# Substitutions in a minibinder against human retroviral-like aspartic protease 1

A phenylalanine on a loop, just ahead of an exposed strand edge, marks this site on human retroviral-like aspartic protease 1. A 72-residue minibinder paired its first strand with that edge and laid a helix against the ring. Nothing was measured at the bench: all structures and effects on binding were computed.

Target sequence: SMGKGYYLKGKIGKVPVRFLVDSGAQVSVVHPNLWEEVTDGDLDTLQPFENVVKVANGAEMKILGVWDTAVSLGKLKLKAQFLVANASAEEAIIGTDVLQDHNAILDFEHRTCTLKGKKFRLLPVGGSLEDEFDLE

Starting binder: NADDYRHLATLESKDGTAAQLEQDKDGEFYWWFAKDENEPLDVSKLHKLETEDKDPEKAYLFFVKLLVLELR

Folding the sequences together gives this model.
Amino acid sequence: SMGKGYYLKGKIGKVPVRFLVDSGAQVSVVHPNLWEEVTDGDLDTLQPFENVVKVANGAEMKILGVWDTAVSLGKLKLKAQFLVANASAEEAIIGTDVLQDHNAILDFEHRTCTLKGKKFRLLPVGGSLEDEFDLE
Amino acid sequence: NADDYRHLATLESKDGTAAQLEQDKDGEFYWWFAKDENEPLDVSKLHKLETEDKDPEKAYLFFVKLLVLELR
């Protein structure tokens, strides 16, 4: 949805990533394109996934596997486990699995995320309409 | 009983056994192991999938991750 998300700016490896912070999601997900950019498609980075997924509504879901990697936020590095799946328009989503593993504190009033005692800015993303919101 | 659930997804193993994801009328999610994908829903086998909201896409991603970790 337009202008409804908050993002953390960071990296995986050398690749800059905008992470959608979604406290309603219990699994953190990266798009396969991001995984491929970081790893050059190295399948050894994925836990094997041998099951066939069939969705009742005919929606196609591509799931490559589970990727254990590190997220860099400034100088802080955090271990994170991502499902590599084409399940969202967002390149990367941090859900409650990662947030809880690292005892994140989200403060939407001050637009911060606290991790390991360090504060990181939560960045709202939106179109031109969102830029007008703060004029009040 | 079984009519109160809608089927959302199947995660099928190589041996043909199936993990099934279901949603009730209130939007709550459940899963169960079936002998195969065609076994009729057995309500006595349902396990609650605890979710933060009622979005089916988020639920089936969590369902998949849960089963991958259990299957190792």

Each round was compared with the parent, the best design up to that point, which changed only where stated. Residues belong to the binder unless labelled as the target's.

## Round 1: L61->W

L61, on the helix, lay against target L83 and A87. The predicted effect of L61->W on binding was neutral. The indole also reached target V27, V29, S88 and I93, so touching more surface here was apparently not enough.

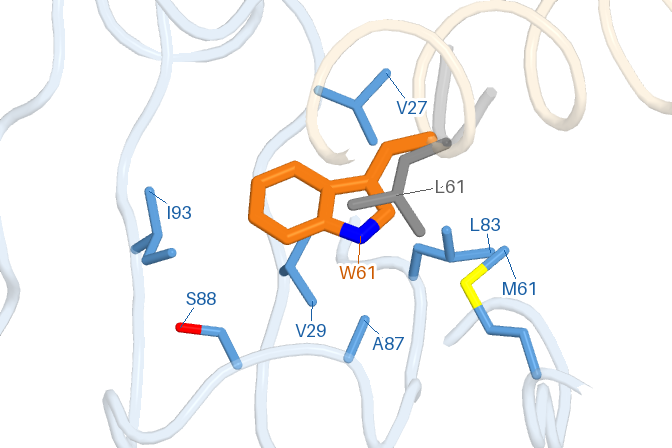
L61->W among target V27, L83, A87 and I93, with the old side chain gray, the new one orange and target residues blue. Each close-up shows one of several predicted models, with close polar atoms joined by dashes; the text follows the consensus of the predictions, so the two can differ.

## Round 2: L8->M

L8, in the first strand, shared a backbone hydrogen bond with target A56. Once introduced, L8->M left modelled binding about the same. Methionine kept that bond, which needs no particular side chain.

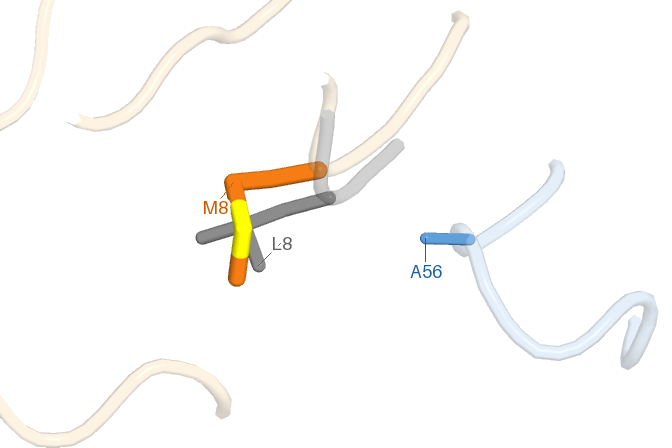
L8->M beside target A56.

## Round 3: W31->Y + T51->V + K58->S

W31 had no lasting target contact, T51 grazed target Q26, and helix residue K58 formed a salt bridge with target D22 while resting on target G24 and A25. With all three replaced, predicted binding dropped. S58 lost hold of that loop, and E12 lost its backbone bond to target V52. Either could have mattered, but no substitution was isolated.

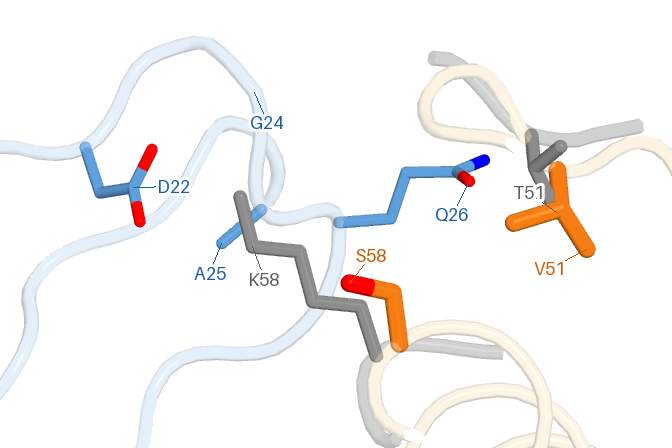
K58->S and T51->V near target D22, G24, A25 and Q26.

## Round 4: Y60->I

Y60, on the helix, touched target M61. The computed effect of Y60->I was a large improvement, and the variant became the parent. Isoleucine met both V55 and M61 of the target, while V64 gained target V53. A compact, branched side chain probably seated the helix better against this nonpolar patch.

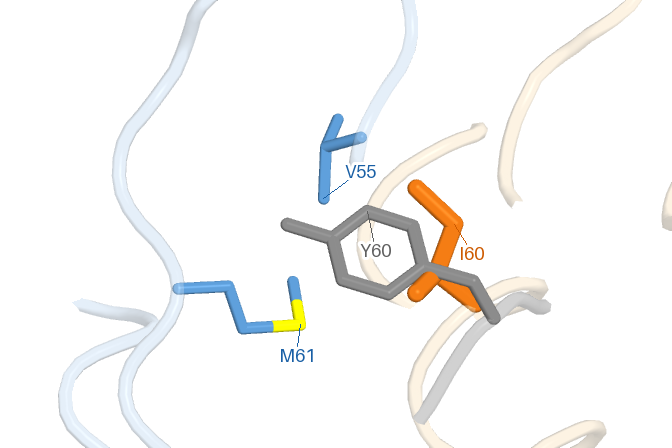
Y60->I with target V55 and M61.

## Round 5: T10->V + F62->Y

T10 paired with the backbone of target K54, and helix residue F62 leaned on target Q26 and V27. Introduced together, the substitutions made little difference to predicted binding. Valine added packing against target K54 and tyrosine kept the ring's contacts, so both seemed to preserve the existing fit.

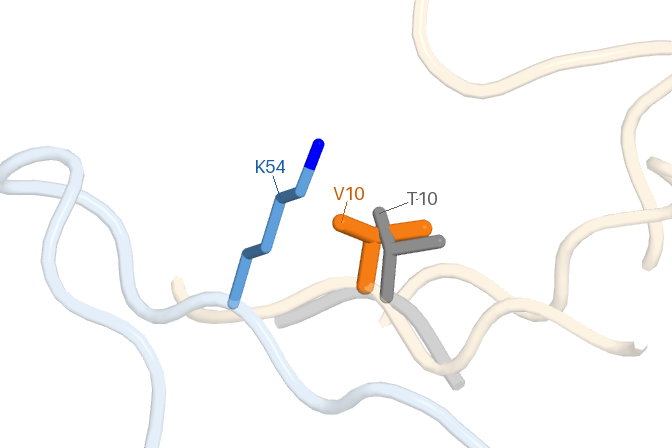
T10->V beside target K54.

## Round 6: L8->I + R72->S

L8 bonded to the backbone of target A56, and the terminal R72 hydrogen-bonded to target Q47. When this pair was tried, modelled binding rose, and both were carried forward. I8 kept its bond, S72 let go of the target, and H7 settled against target A56. Beta-branched isoleucine may have steadied the strand, though the credit could not be divided.

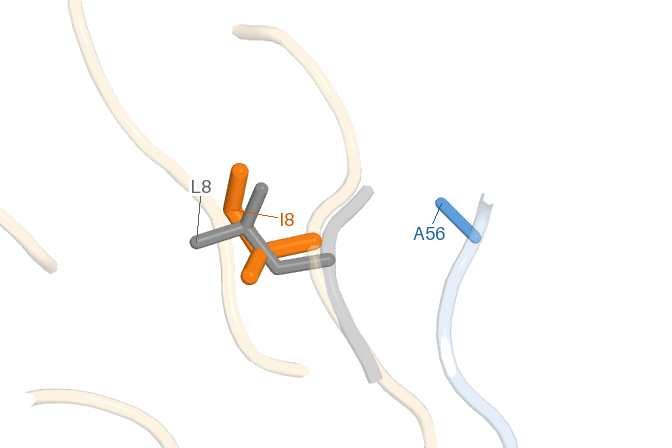
L8->I beside target A56.

## Round 7: H7->M

H7, in the first strand, now rested on target A56. Judged against the parent, H7->M reduced predicted binding. Methionine only brushed that alanine, and farther along, E12 lost its salt bridge to target K54 and S13 its hydrogen bond to target N51. The strand may have shifted.

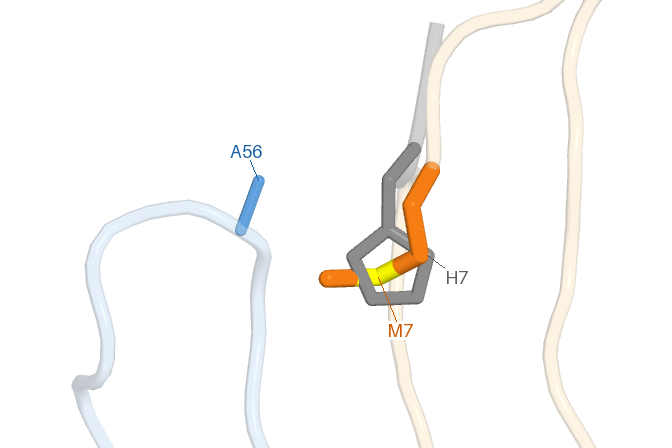
H7->M beside target A56.

## Round 8: K58->N

K58 still paired with target D22 and lay over target G24 and A25. In this parent, K58->N had essentially no computed effect. Asparagine hydrogen-bonded to the backbone of target G24 and touched target A25, suggesting that the salt bridge was dispensable while the loop stayed engaged.

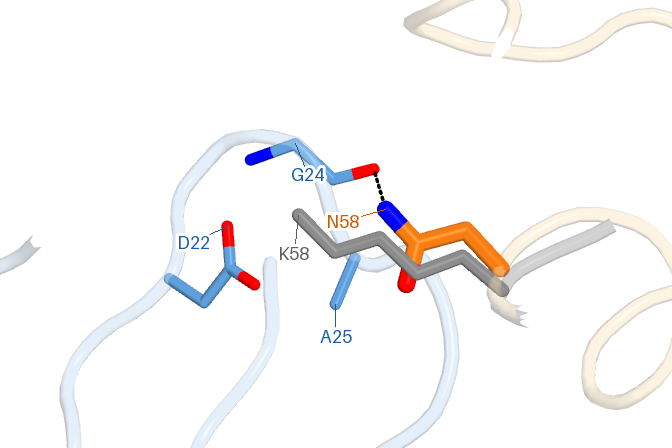
K58->N near target D22, G24 and A25.

## Round 9: F62->L

The ring of F62 covered target Q26 and V27. With F62->L, binding fell in the model. Leucine reached the same residues, but L61 lost target V27 and K58 lost target G24. A broad aromatic face perhaps supported the neighbouring packing better.

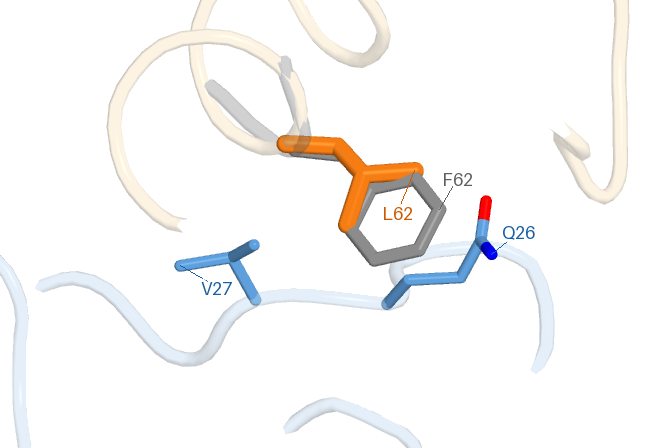
F62->L against target Q26 and V27.

## Round 10: T10->I + K58->Y + F62->Y

T10 paired with target K54, K58 engaged target D22, G24 and A25, and F62 met target Q26 and V27. The combined effect was predicted to be neutral. I10 added packing on target K54, Y58 hydrogen-bonded to target D22, and Y62 kept its neighbours, while I60 lost target V55. Gains and losses may have cancelled.

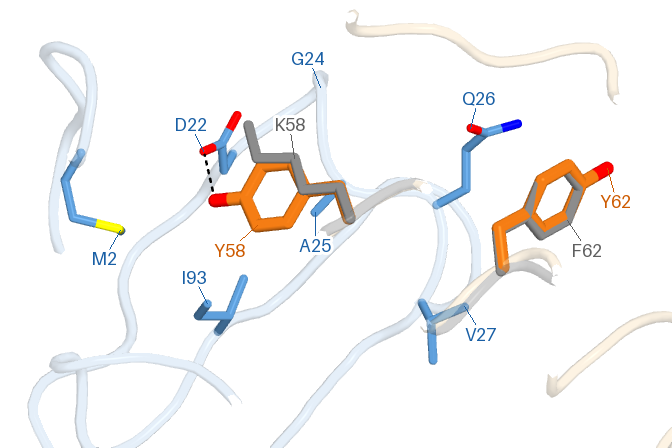
K58->Y and F62->Y near target D22, G24, A25, Q26 and V27.

## Round 11: L11->I + F62->Y + S72->R

Strand residue L11 touched target N51, F62 lay on target Q26 and V27, and S72 had no stable partner. Together these substitutions slightly improved modelled binding, giving a new parent. I11 added target F49, Y62 held the ring's contacts, and R72 stayed free. Reaching the phenylalanine was a plausible cause, but L11->I was not tested alone.

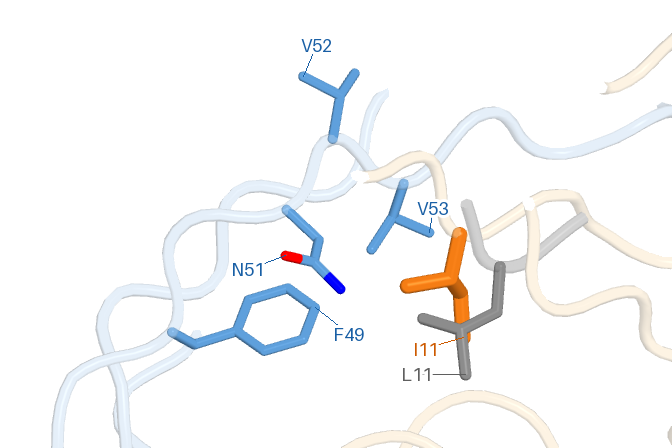
L11->I near target F49, N51, V52 and V53.

## Round 12: T51->Q

T51, in a loop, made only glancing contact with target Q26. T51->Q was tried, and predicted binding dropped. Glutamine gained nothing, while E52 lost packing on target Q26 and E57 lost target M61 and A87. The cause may have been indirect, through the loop's shape.

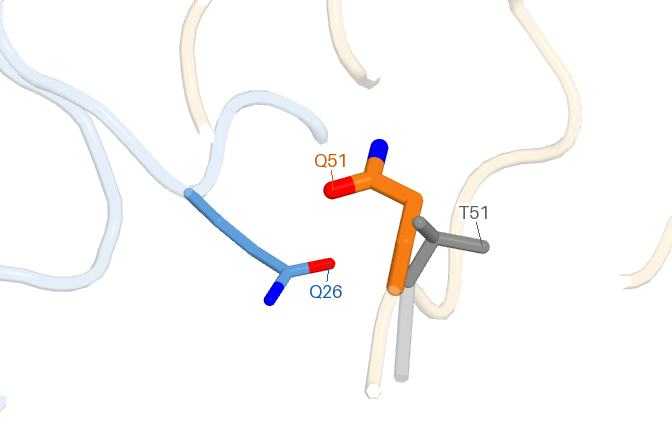
T51->Q beside target Q26.

## Round 13: T10->Q

T10 held target K54 backbone to backbone. The computed effect of T10->Q was a slight reduction. That bond survived, although I60 slipped off target V55. Threonine, valine and isoleucine all branch at the beta carbon and glutamine does not, so weaker strand preference was a reasonable explanation.

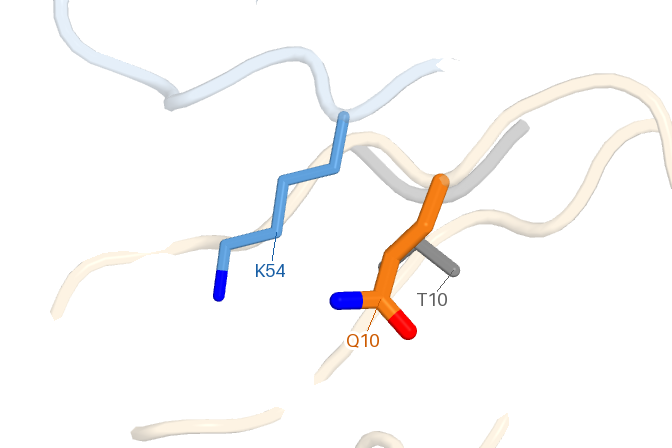
T10->Q beside target K54.

## Round 14: L67->Y

L67, late in the helix, made no persistent target contact. Once introduced, L67->Y slightly improved predicted binding and was kept. Tyrosine lay against target F49 and N51 and hydrogen-bonded to the latter. A ring with a polar tip probably suited this partly aromatic, partly polar surface.

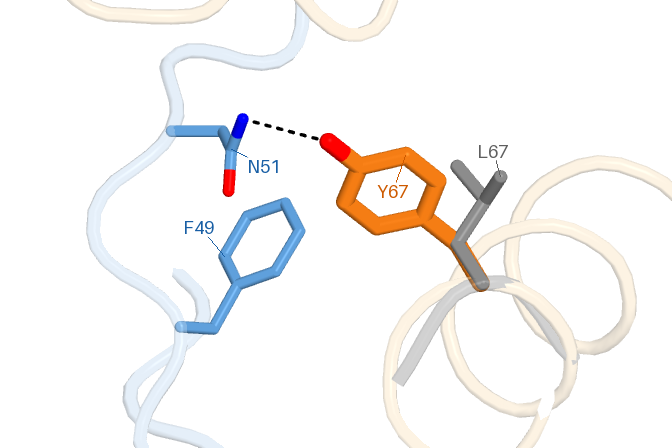
L67->Y with target F49 and N51.

## Round 15: E52->K + L69->F

Loop residue E52 touched and hydrogen-bonded to target Q26 and T96, and L69, on the helix, met target V66. With both replaced, modelled binding held steady. K52 kept the backbone bond to target Q26 but lost the bond to target T96, and F69 added target Q81. Charge at position 52 seemed unimportant, unless the substitutions offset each other.

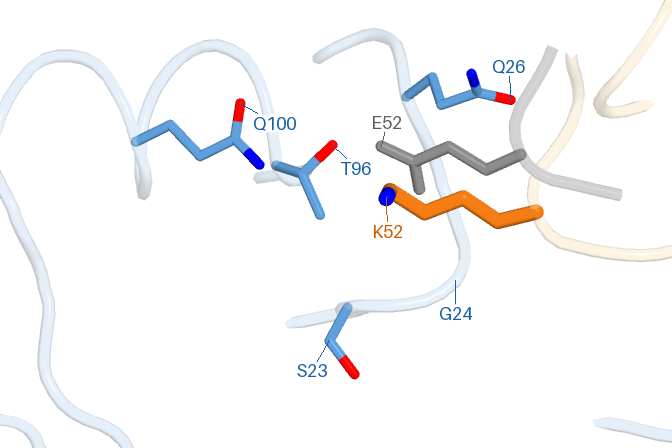
E52->K near target Q26, T96 and Q100.

## Round 16: E52->H + Y67->I

E52 engaged target Q26 and T96, and Y67 engaged target F49 and N51. The predicted effect of this pair was weaker binding. Histidine preserved the glutamate's contacts, whereas I67 lost touch with the target and I11 left target F49. The missing tyrosine was the likelier cause, though it was not isolated.

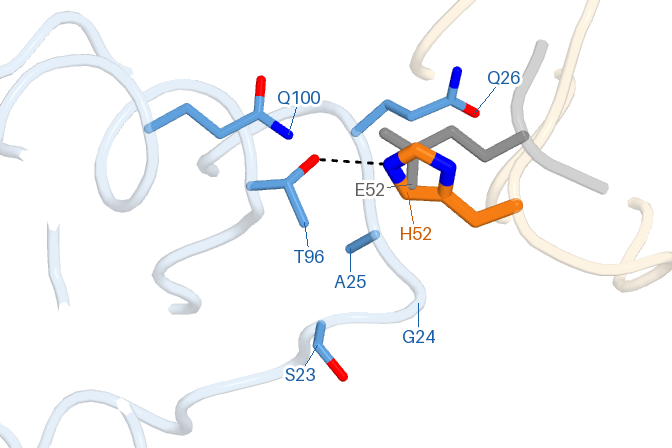
E52->H near target G24, Q26 and T96.

## Round 17: E52->D

E52 spanned target Q26 and T96. Placed in the parent, E52->D left computed binding about unchanged. The shorter aspartate scarcely reached target Q26, but T51 and Y62 formed hydrogen bonds to that glutamine, possibly compensating.

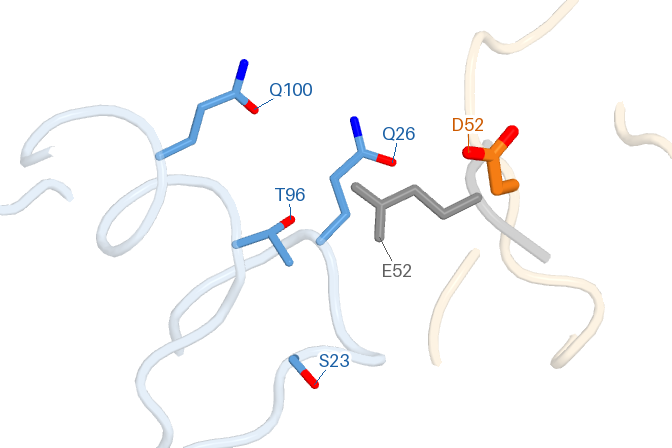
E52->D near target Q26 and T96.

## What this target wants from a binder

The best design came from round 14 and was predicted to bind far better than the start. It carried L8->I + L11->I + Y60->I + F62->Y + L67->Y, with arginine restored at position 72.

Final binder: NADDYRHIATIESKDGTAAQLEQDKDGEFYWWFAKDENEPLDVSKLHKLETEDKDPEKAILYFVKLYVLELR

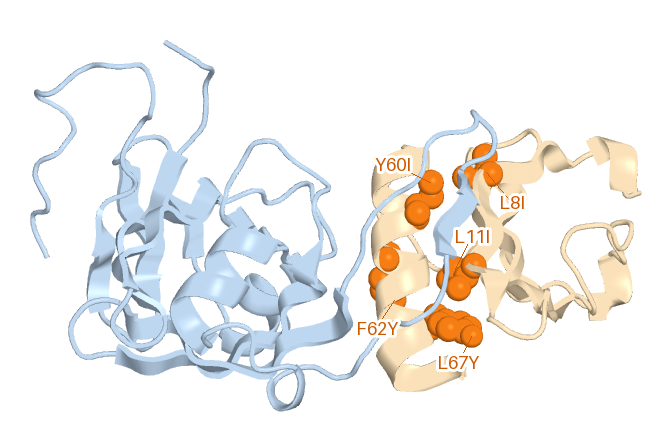
The final complex, with the target pale blue, the binder pale orange and side chains that differ from the start as orange spheres.

The predictions favored a strand whose positions 8, 10 and 12 paired with the backbone of target A56, K54 and V52, with beta-branched side chains at 8, 10 and 11. On the helix, they most clearly favored isoleucine at 60, against target V55 and M61. They also preferred an aromatic ring at 62, over target Q26 and V27, and more modestly tyrosine at 67, which joined I11, V64 and V68 around target F49. Salt bridges from E12 and E37 to target K54, K14 to target E50, and K65 to target D97 flanked this core, though those positions were never varied.

Position 52 tolerated either charge, position 58 accepted residues that stayed on the loop at target G24, and extra bulk at 61 brought no benefit. The predictions argued against methionine at 7, glutamine at 10 or 51, and leucine at 62 and, less certainly, against side chains at 58 or 67 that fell short of the target.